User: The target is a cupin domain-containing protein from Flavobacteriaceae: MIKTFHLKEKYDLFQDYWNPRIVAELNGQQIKVVKVKGELVYHTHEHEDELFYVIKGSIKICFENSEKTIKEGEMLIVPRGIKHKPIAQEECWLVLFEPSEIKHTGDTYCEQTVSKFKWI

The starting design is an 87-residue minibinder: GLSAAQKKQIRQQMQALKKQAKKIQKTPFKEWKKRFEQNEKNLASGSKKKPVTMSPKKQRAVQKQFKKTMAAVSALDDKIIALLRQL

Predicted starting complex, target first:
């Protein structure tokens, strides 16, 4: 069925952080929404580039010798293989675009566990 | 279907669960932000980037508690979604 959805309504459904939910799928990729607050450790993605698209708030991405702050309406792509650490001092809303089948290589930083994301 | 009164009660339950989820998270993030801000002050006053660090044992305990908090919040989110599906 072809229908619209509103991102704000999706974000109203969950309160946790660092736990993406799938809201749409296209061309073998998934659109996910996530809330973030606090920080992760430095980590690297071996097989995929990572999108940070900020819908609300802001997030800082720390690199080895630099940092970038991404504000509402802005995007940053972190290429695969680049070590980085995200920090959000206040709640920040992100949109992610990722392959429907994430190729696992034993990347332990993303342990929250599970590679199985829930639809909303 | 559901009456207007029944829908109102479901929405009230969802709001109570959201409030509970926010309350559970309040202290852990307040504690994290306090440490983060102190570390930022230390870096600004010093000539070197030298974060204040906890022992490895304490770091693991804080991370374990944070994961436990997020699991509890995720369980409340599941209940909120289940209630929404009744509307």
């Amino acid at each position: 069925m072809i229908k619209t959805f509103h991102l704000k309504e999706k974000y109203d459904l969950f309160q946790d952080y660092w736990n993406p939910r799938i809201v749409a799928e296209l061309n073998g990729q998934q659109i996910k929404v996530v809330k973030v607050k606090g920080e992760l450790v430095y980590h690297t993605h071996e097989h995929e580039d990572e999108l940070f698209y900020v819908i609300k708030g802001s997030i800082k991405i720390c690199f080895e010798n630099s940092e970038k702050t991404i504000k509402e309406g802005e995007m940053l792509i972190v290429p695969r293989g680049i070590k980085h650490k995200p920090i959000a001092q206040e709640e920040c809303w992100l949109v992610l675009f990722e392959p429907s089948e994430i190729k696992h290589t034993g990347d332990t930083y993303c342990e929250q566990t599970v590679s199985k994301f829930k639809w909303i | 279907g559901l009456s207007a009164a029944q829908k109102k009660q479901i929405r009230q339950q969802m709001q109570a669960l959201k409030k509970q989820a926010k309350k559970i998270q309040k202290t852990p993030f307040k504690e994290w932000k306090k440490r983060f801000e102190q570390n930022e002050k230390n870096l600004a006053s010093g000539s070197k980037k030298k974060p204040v660090t906890m022992s490895p044992k304490k770091q693991r305990a804080v991370q374990k508690q944070f994961k436990k908090t997020m699991a509890a919040v995720s369980a409340l989110d599941d209940k909120i979604i289940a209630l929404l599906r009744q509307l």

How does it sit?

Model: Binder helices 1 and 3 lie along the target stretch from Asp12 to Trp18, while helix 2 sets aromatic side chains against the target loops around Gly38 and Gln89. All structures and outcomes here are computed rather than measured, reflecting how a model rates each variant's interface.

User: What do the binder mutations D77S and L84A do?

Model: Asp77 bonds to the target backbone and pairs with target Arg21, but lies near target Asp16; Leu84 rests on target Leu13. This candidate scores above the start and becomes the baseline. Ser77 hydrogen-bonds to target Asp16 and the Gln15 backbone, and binder Ile80 and Ile81 now cover Leu13. Relieving charge repulsion may help, though neither mutation is isolated.

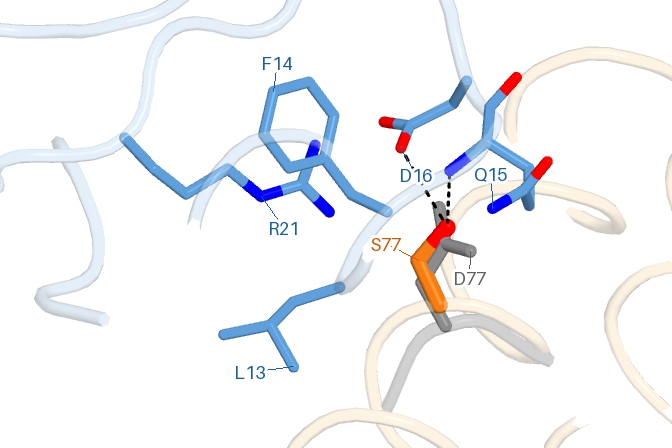
D77S near target Gln15, Asp16 and Arg21, with the old side chain gray, the new orange and the target blue. Only one of the repeated predictions is pictured each time, with dashes for its possible hydrogen bonds; the discussion ignores those that don't recur across predictions.

User: And adding Q25N, F36W and E40D?

Model: Gln25 meets target Gln15 and Tyr17, Phe36 lies on target Ile87 and Gln89, and Glu40 grazes target Lys60. Predicted binding is stronger, making this the baseline. Asn25 preserves its contacts and Asp40 stays peripheral. Trp36 adds packing on target Gly38 and a hydrogen bond to target Glu39, which also pairs with binder Arg35. The larger ring, with its NH donor, plausibly contributes.

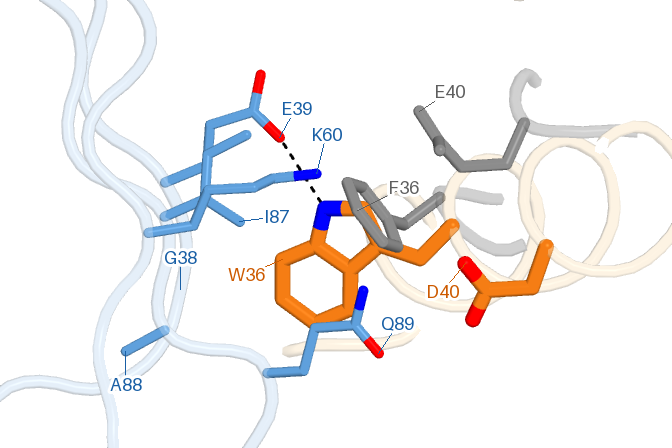
F36W and E40D with target Gly38, Glu39, Lys60 and Gln89.

User: What about K67R and A84V?

Model: Lys67 forms a salt bridge with target Glu111, and Ala84 hardly reaches target Leu13. The candidate scores about level, so the baseline stays. Arg67 loses the bridge while Val84 contacts Leu13, possibly offsetting it.

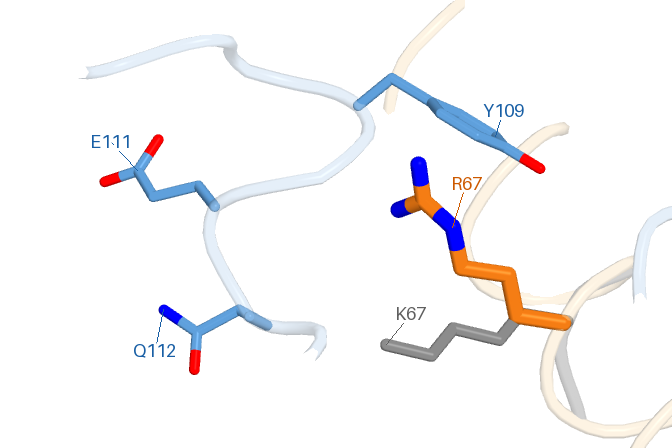
K67R near target Tyr109 and Glu111.

User: Q15A with Q63F?

Model: Binder Gln15 has no lasting contact, and Gln63 skims target Glu39, Leu40 and Val41. This scores below the baseline. Phe63 settles on Val41, but binder Ile81 leaves target Arg21; the cause is unclear.

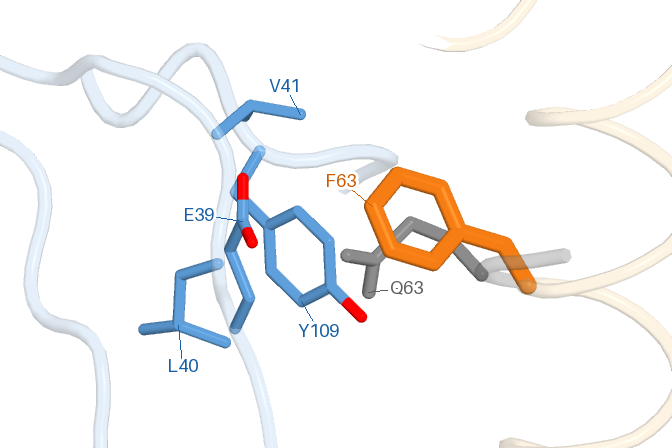
Q63F beside target Glu39, Leu40 and Val41.

User: How do A21L and W36F fare?

Model: Ala21 sits against target Gln15, and Trp36 bonds to target Glu39. Predicted binding is far weaker. Phe36 cannot make that bond, and binder Lys18 and Asn25 lose their bonds to the target backbone, suggesting that the bulkier Leu21 displaces helix 1.

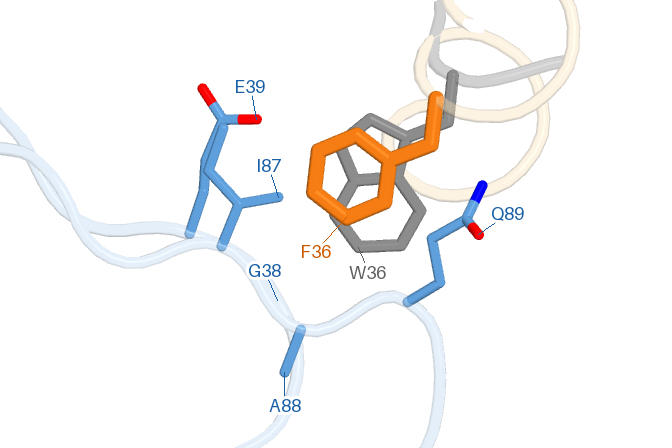
W36F among target Glu39, Ile87 and Gln89.

User: K18F and S77T?

Model: Lys18 and Ser77 bond to the backbone of target Asp12 and Gln15, respectively. The pair scores far below the baseline. Both bonds disappear, as does isoleucine packing on target Leu13. Phe18's new contacts with target Gln15 apparently cannot compensate.

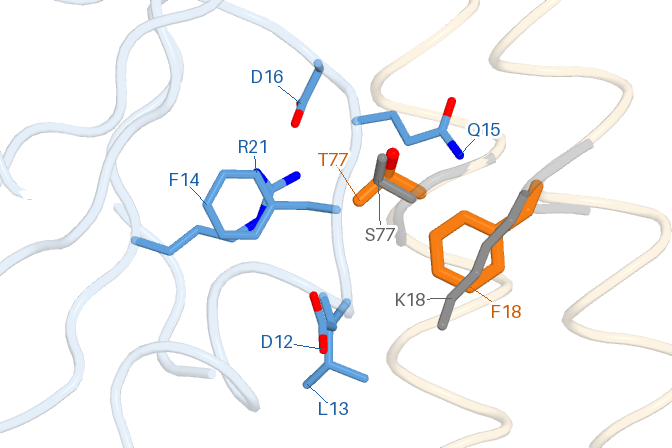
S77T and K18F around target Asp12, Phe14 and Gln15.

User: What happens with K50P, Q63F and K67A?

Model: Lys50 is in a loop off the interface, Gln63 brushes target Leu40 and Val41, and Lys67 pairs with target Glu111. Predicted binding weakens. Phe63 packs against Leu40 and Val41, perhaps too little to repay the lost salt bridge.

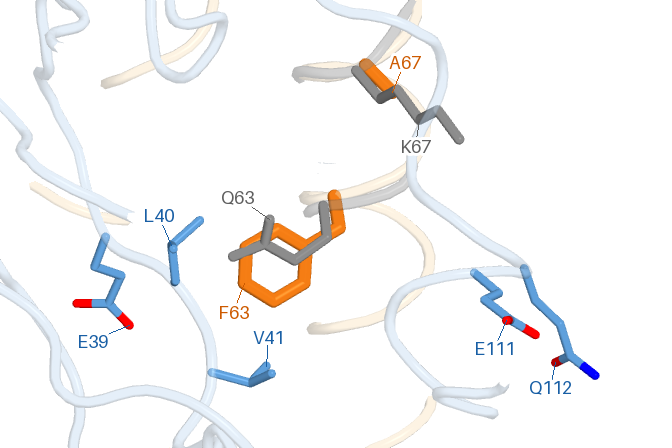
Q63F and K67A near target Leu40, Val41 and Glu111.

User: N25Q, F29Y and Q59N?

Model: Asn25 contacts target Gln15 and Tyr17, Phe29 covers target Tyr17, Lys37 and Gly38, and Gln59 touches target Val41. The result is far below the baseline. Tyr29 adds a bond to the Lys37 backbone, but Asn59 loses contact, and binder Arg35 and Trp36 release target Glu39. The added hydroxyl may shift helix 2.

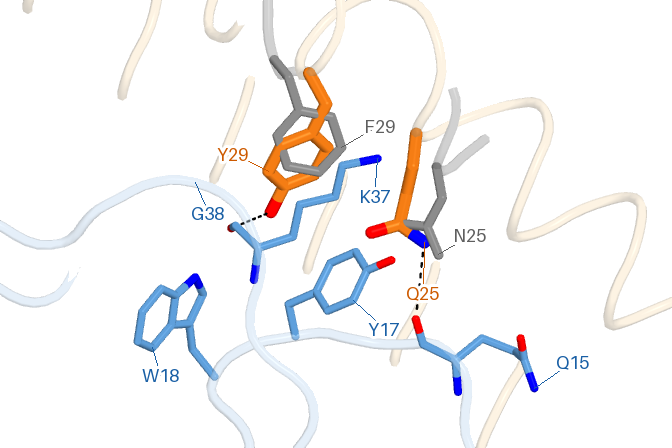
F29Y and N25Q beside target Gln15, Tyr17 and Lys37.

User: How about N25R, W36F and T53V?

Model: Asn25 bonds to the target Gln15 backbone and Trp36 to target Glu39, while Thr53 has no stable partner. This candidate scores below the baseline. Arg25 gains hydrogen bonds and a salt bridge to target Glu91, but losing the bonds from binder Trp36 and Lys18 may outweigh them.

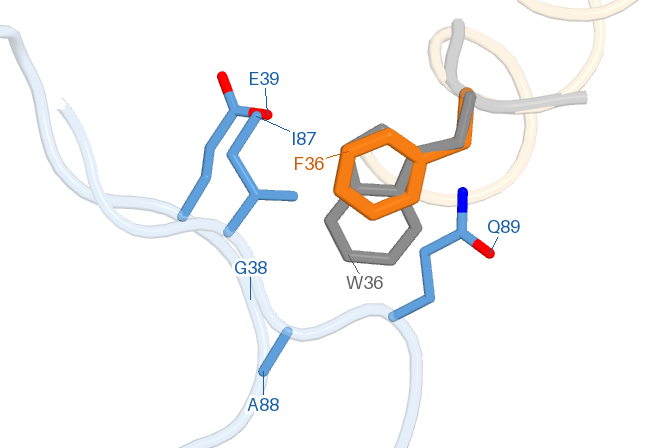
W36F near target Gly38, Glu39 and Ile87.

User: F29L, R35Q and D40R?

Model: Phe29 spans target Tyr17, Lys37 and Gly38, Arg35 pairs with target Glu39, and Asp40 grazes target Gln89. Predicted binding is much weaker. Leu29 retains only Lys37, Gln35 loses the salt bridge, and Arg40 finds no partner. Both the ring and the charge at 35 probably matter.

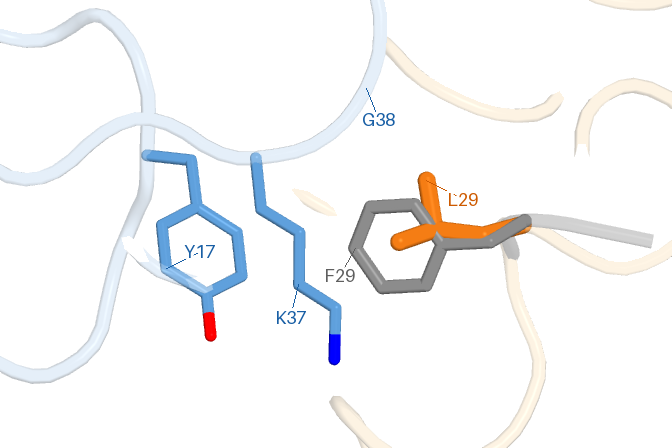
F29L against target Tyr17, Lys37 and Gly38.

User: What do W36F and Q63D give?

Model: Trp36 bonds to target Glu39, which Gln63 lightly touches. They score below the baseline. Phe36 keeps only target Ile87 and Gln89, Asp63 makes no lasting contact, and binder Arg35 loses its bridge. A looser hold on Glu39 is a likely reason.

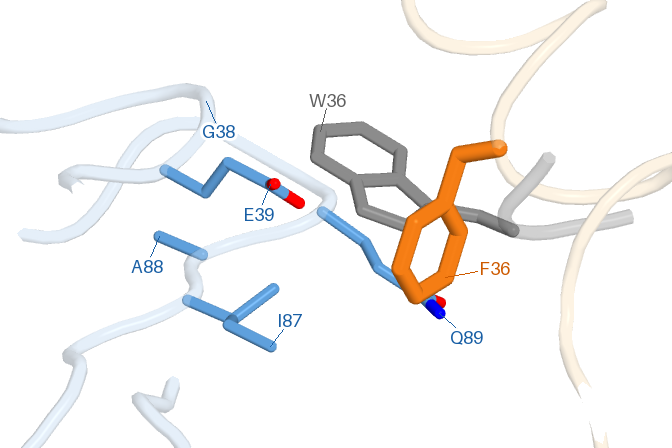
W36F beside target Glu39, Ile87 and Gln89.

User: W32Y, W36V and S77D?

Model: Both tryptophans contact target Gly38 and Glu39, and Ser77 meets target Phe14 and Gln15. Binding is predicted to be weaker. Tyr32 keeps its position's packing, but little Val36 reaches only target Gln89. Asp77 regains target Arg21 while again approaching target Asp16, so lost packing and repulsion may both count.

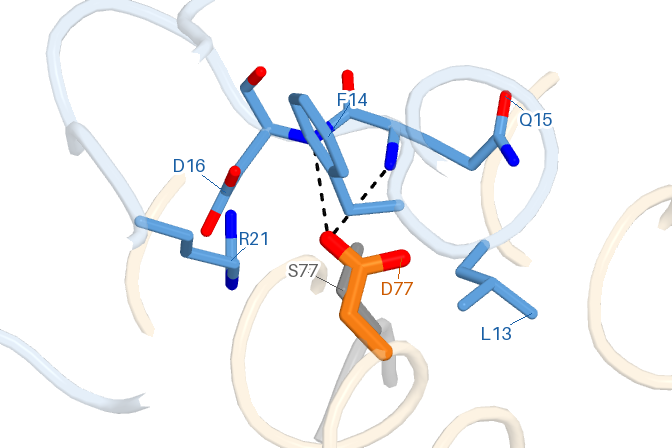
S77D near target Gln15, Asp16 and Arg21.

User: And R35H, K67L and I80M?

Model: Arg35 and Lys67 pair with target Glu39 and Glu111, and Ile80 rests on target Leu13. This scores below the baseline. Met80 keeps Leu13 and His35 hydrogen-bonds to Glu39, but both salt bridges vanish, suggesting that these acids prefer positive partners.

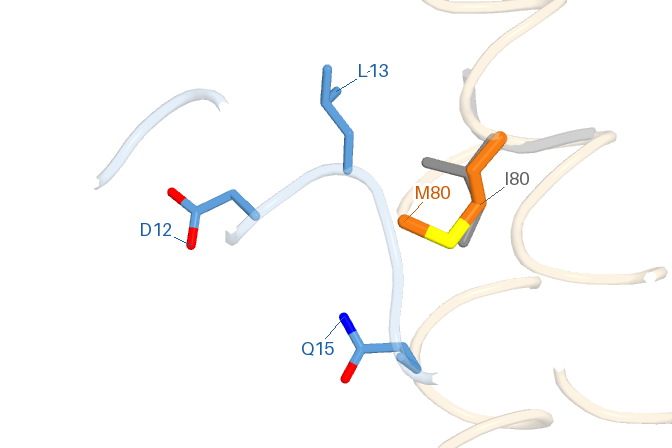
I80M beside target Asp12, Leu13 and Gln15.

User: W36V, Q63D and S77D?

Model: Trp36 lies across the target's Gly38 and Gln89 loops, Gln63 skims target Glu39, and Ser77 bonds to the target Gln15 backbone. Predicted binding is weaker. Val36 scarcely reaches Gln89, Asp63 is unengaged, and Asp77 neighbors target Asp16, again pointing to lost packing and like charges.

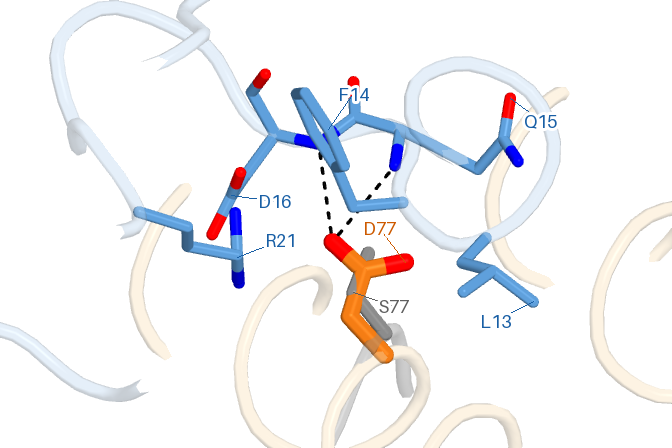
S77D with target Phe14, Asp16 and Arg21.

User: What follows from D40G, K67E and M70I?

Model: Asp40 brushes target Gln89, Lys67 pairs with target Glu111, and Met70 lies on target Asp16 and Tyr17. The candidate scores far below the baseline. Glu67 loses the bridge, Ile70 moves to target Trp18, and binder Arg35 and Trp36 let go of target Glu39. Charge reversal and a helix-loosening glycine could both contribute.

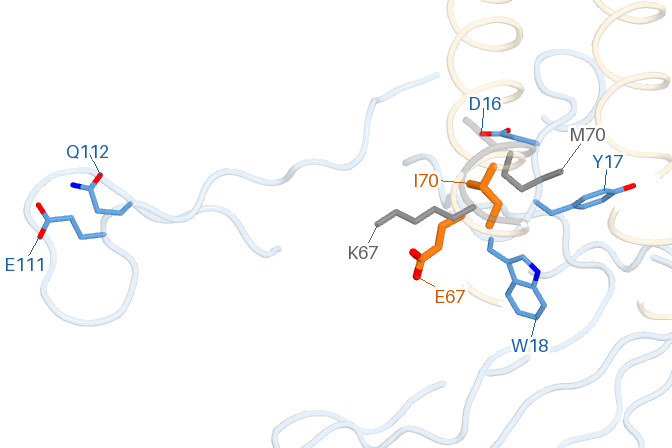
M70I and K67E near target Tyr17, Trp18 and Glu111.

User: M14L with M70N?

Model: Met14 just reaches target Leu13, and Met70 covers target Asp16 and Tyr17. Predicted binding comes out weaker. Leu14 loses contact, and Asn70 bonds to the Tyr17 backbone but leaves Asp16. A long nonpolar side chain may fit there better.

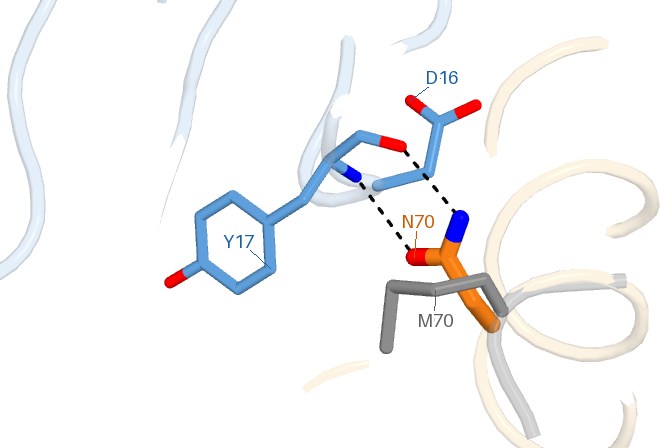
M70N beside target Asp16 and Tyr17.

User: F29W, D40Q and K67R?

Model: Phe29 fits against target Tyr17, Lys37 and Gly38, Asp40 skims target Gln89, and Lys67 bridges to target Glu111. This scores far below the baseline. Gln40 and Arg67 lack stable partners, Trp29 loses Gly38, and binder Trp36 loses target Gly38 and Glu39. The larger ring may push helix 2 away from that loop.

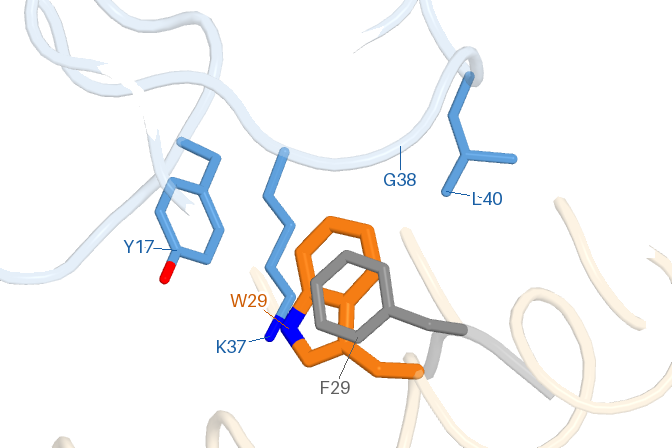
F29W against target Tyr17, Lys37 and Gly38.

User: Which design is best overall?

Model: The second candidate, which carries Q25N, F36W, E40D, D77S and L84A, scores above the start and has a confidently predicted interface: GLSAAQKKQIRQQMQALKKQAKKINKTPFKEWKKRWEQNDKNLASGSKKKPVTMSPKKQRAVQKQFKKTMAAVSALSDKIIALARQL

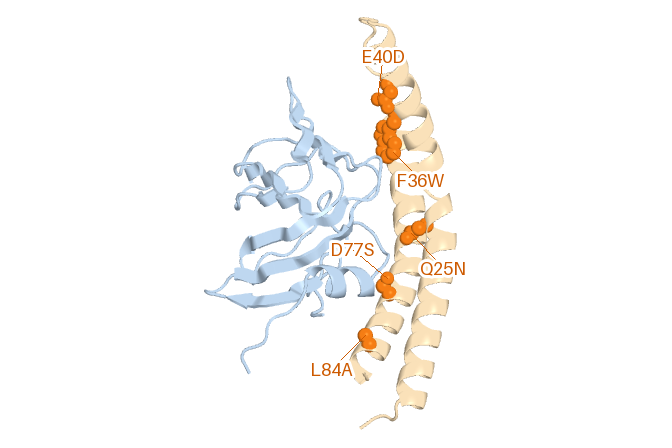
The final complex, with the target pale blue, the binder pale orange and the changed side chains as orange spheres.

User: What does this target want from a binder?

Model: Because the mutations come in groups, individual preferences are inferences. On helix 2, the predictions favor Phe29, Trp32 and Trp36 against the target's Gly38 loop, with Trp36 and positively charged Arg35 holding target Glu39. On helix 1, they favor a small Ala21 between Lys18 and Asn25, which hydrogen-bond to the target backbone. On helix 3, they favor Lys67 opposite target Glu111, flexible Met70 over target Asp16 and Tyr17, a small neutral Ser77, and isoleucines on target Leu13.

They disfavor shrinking binder Trp36, resizing binder Phe29, and placing acids near target Asp16, Glu39 or Glu111. Added contacts are no assurance of stronger predicted binding when existing ones are lost in exchange.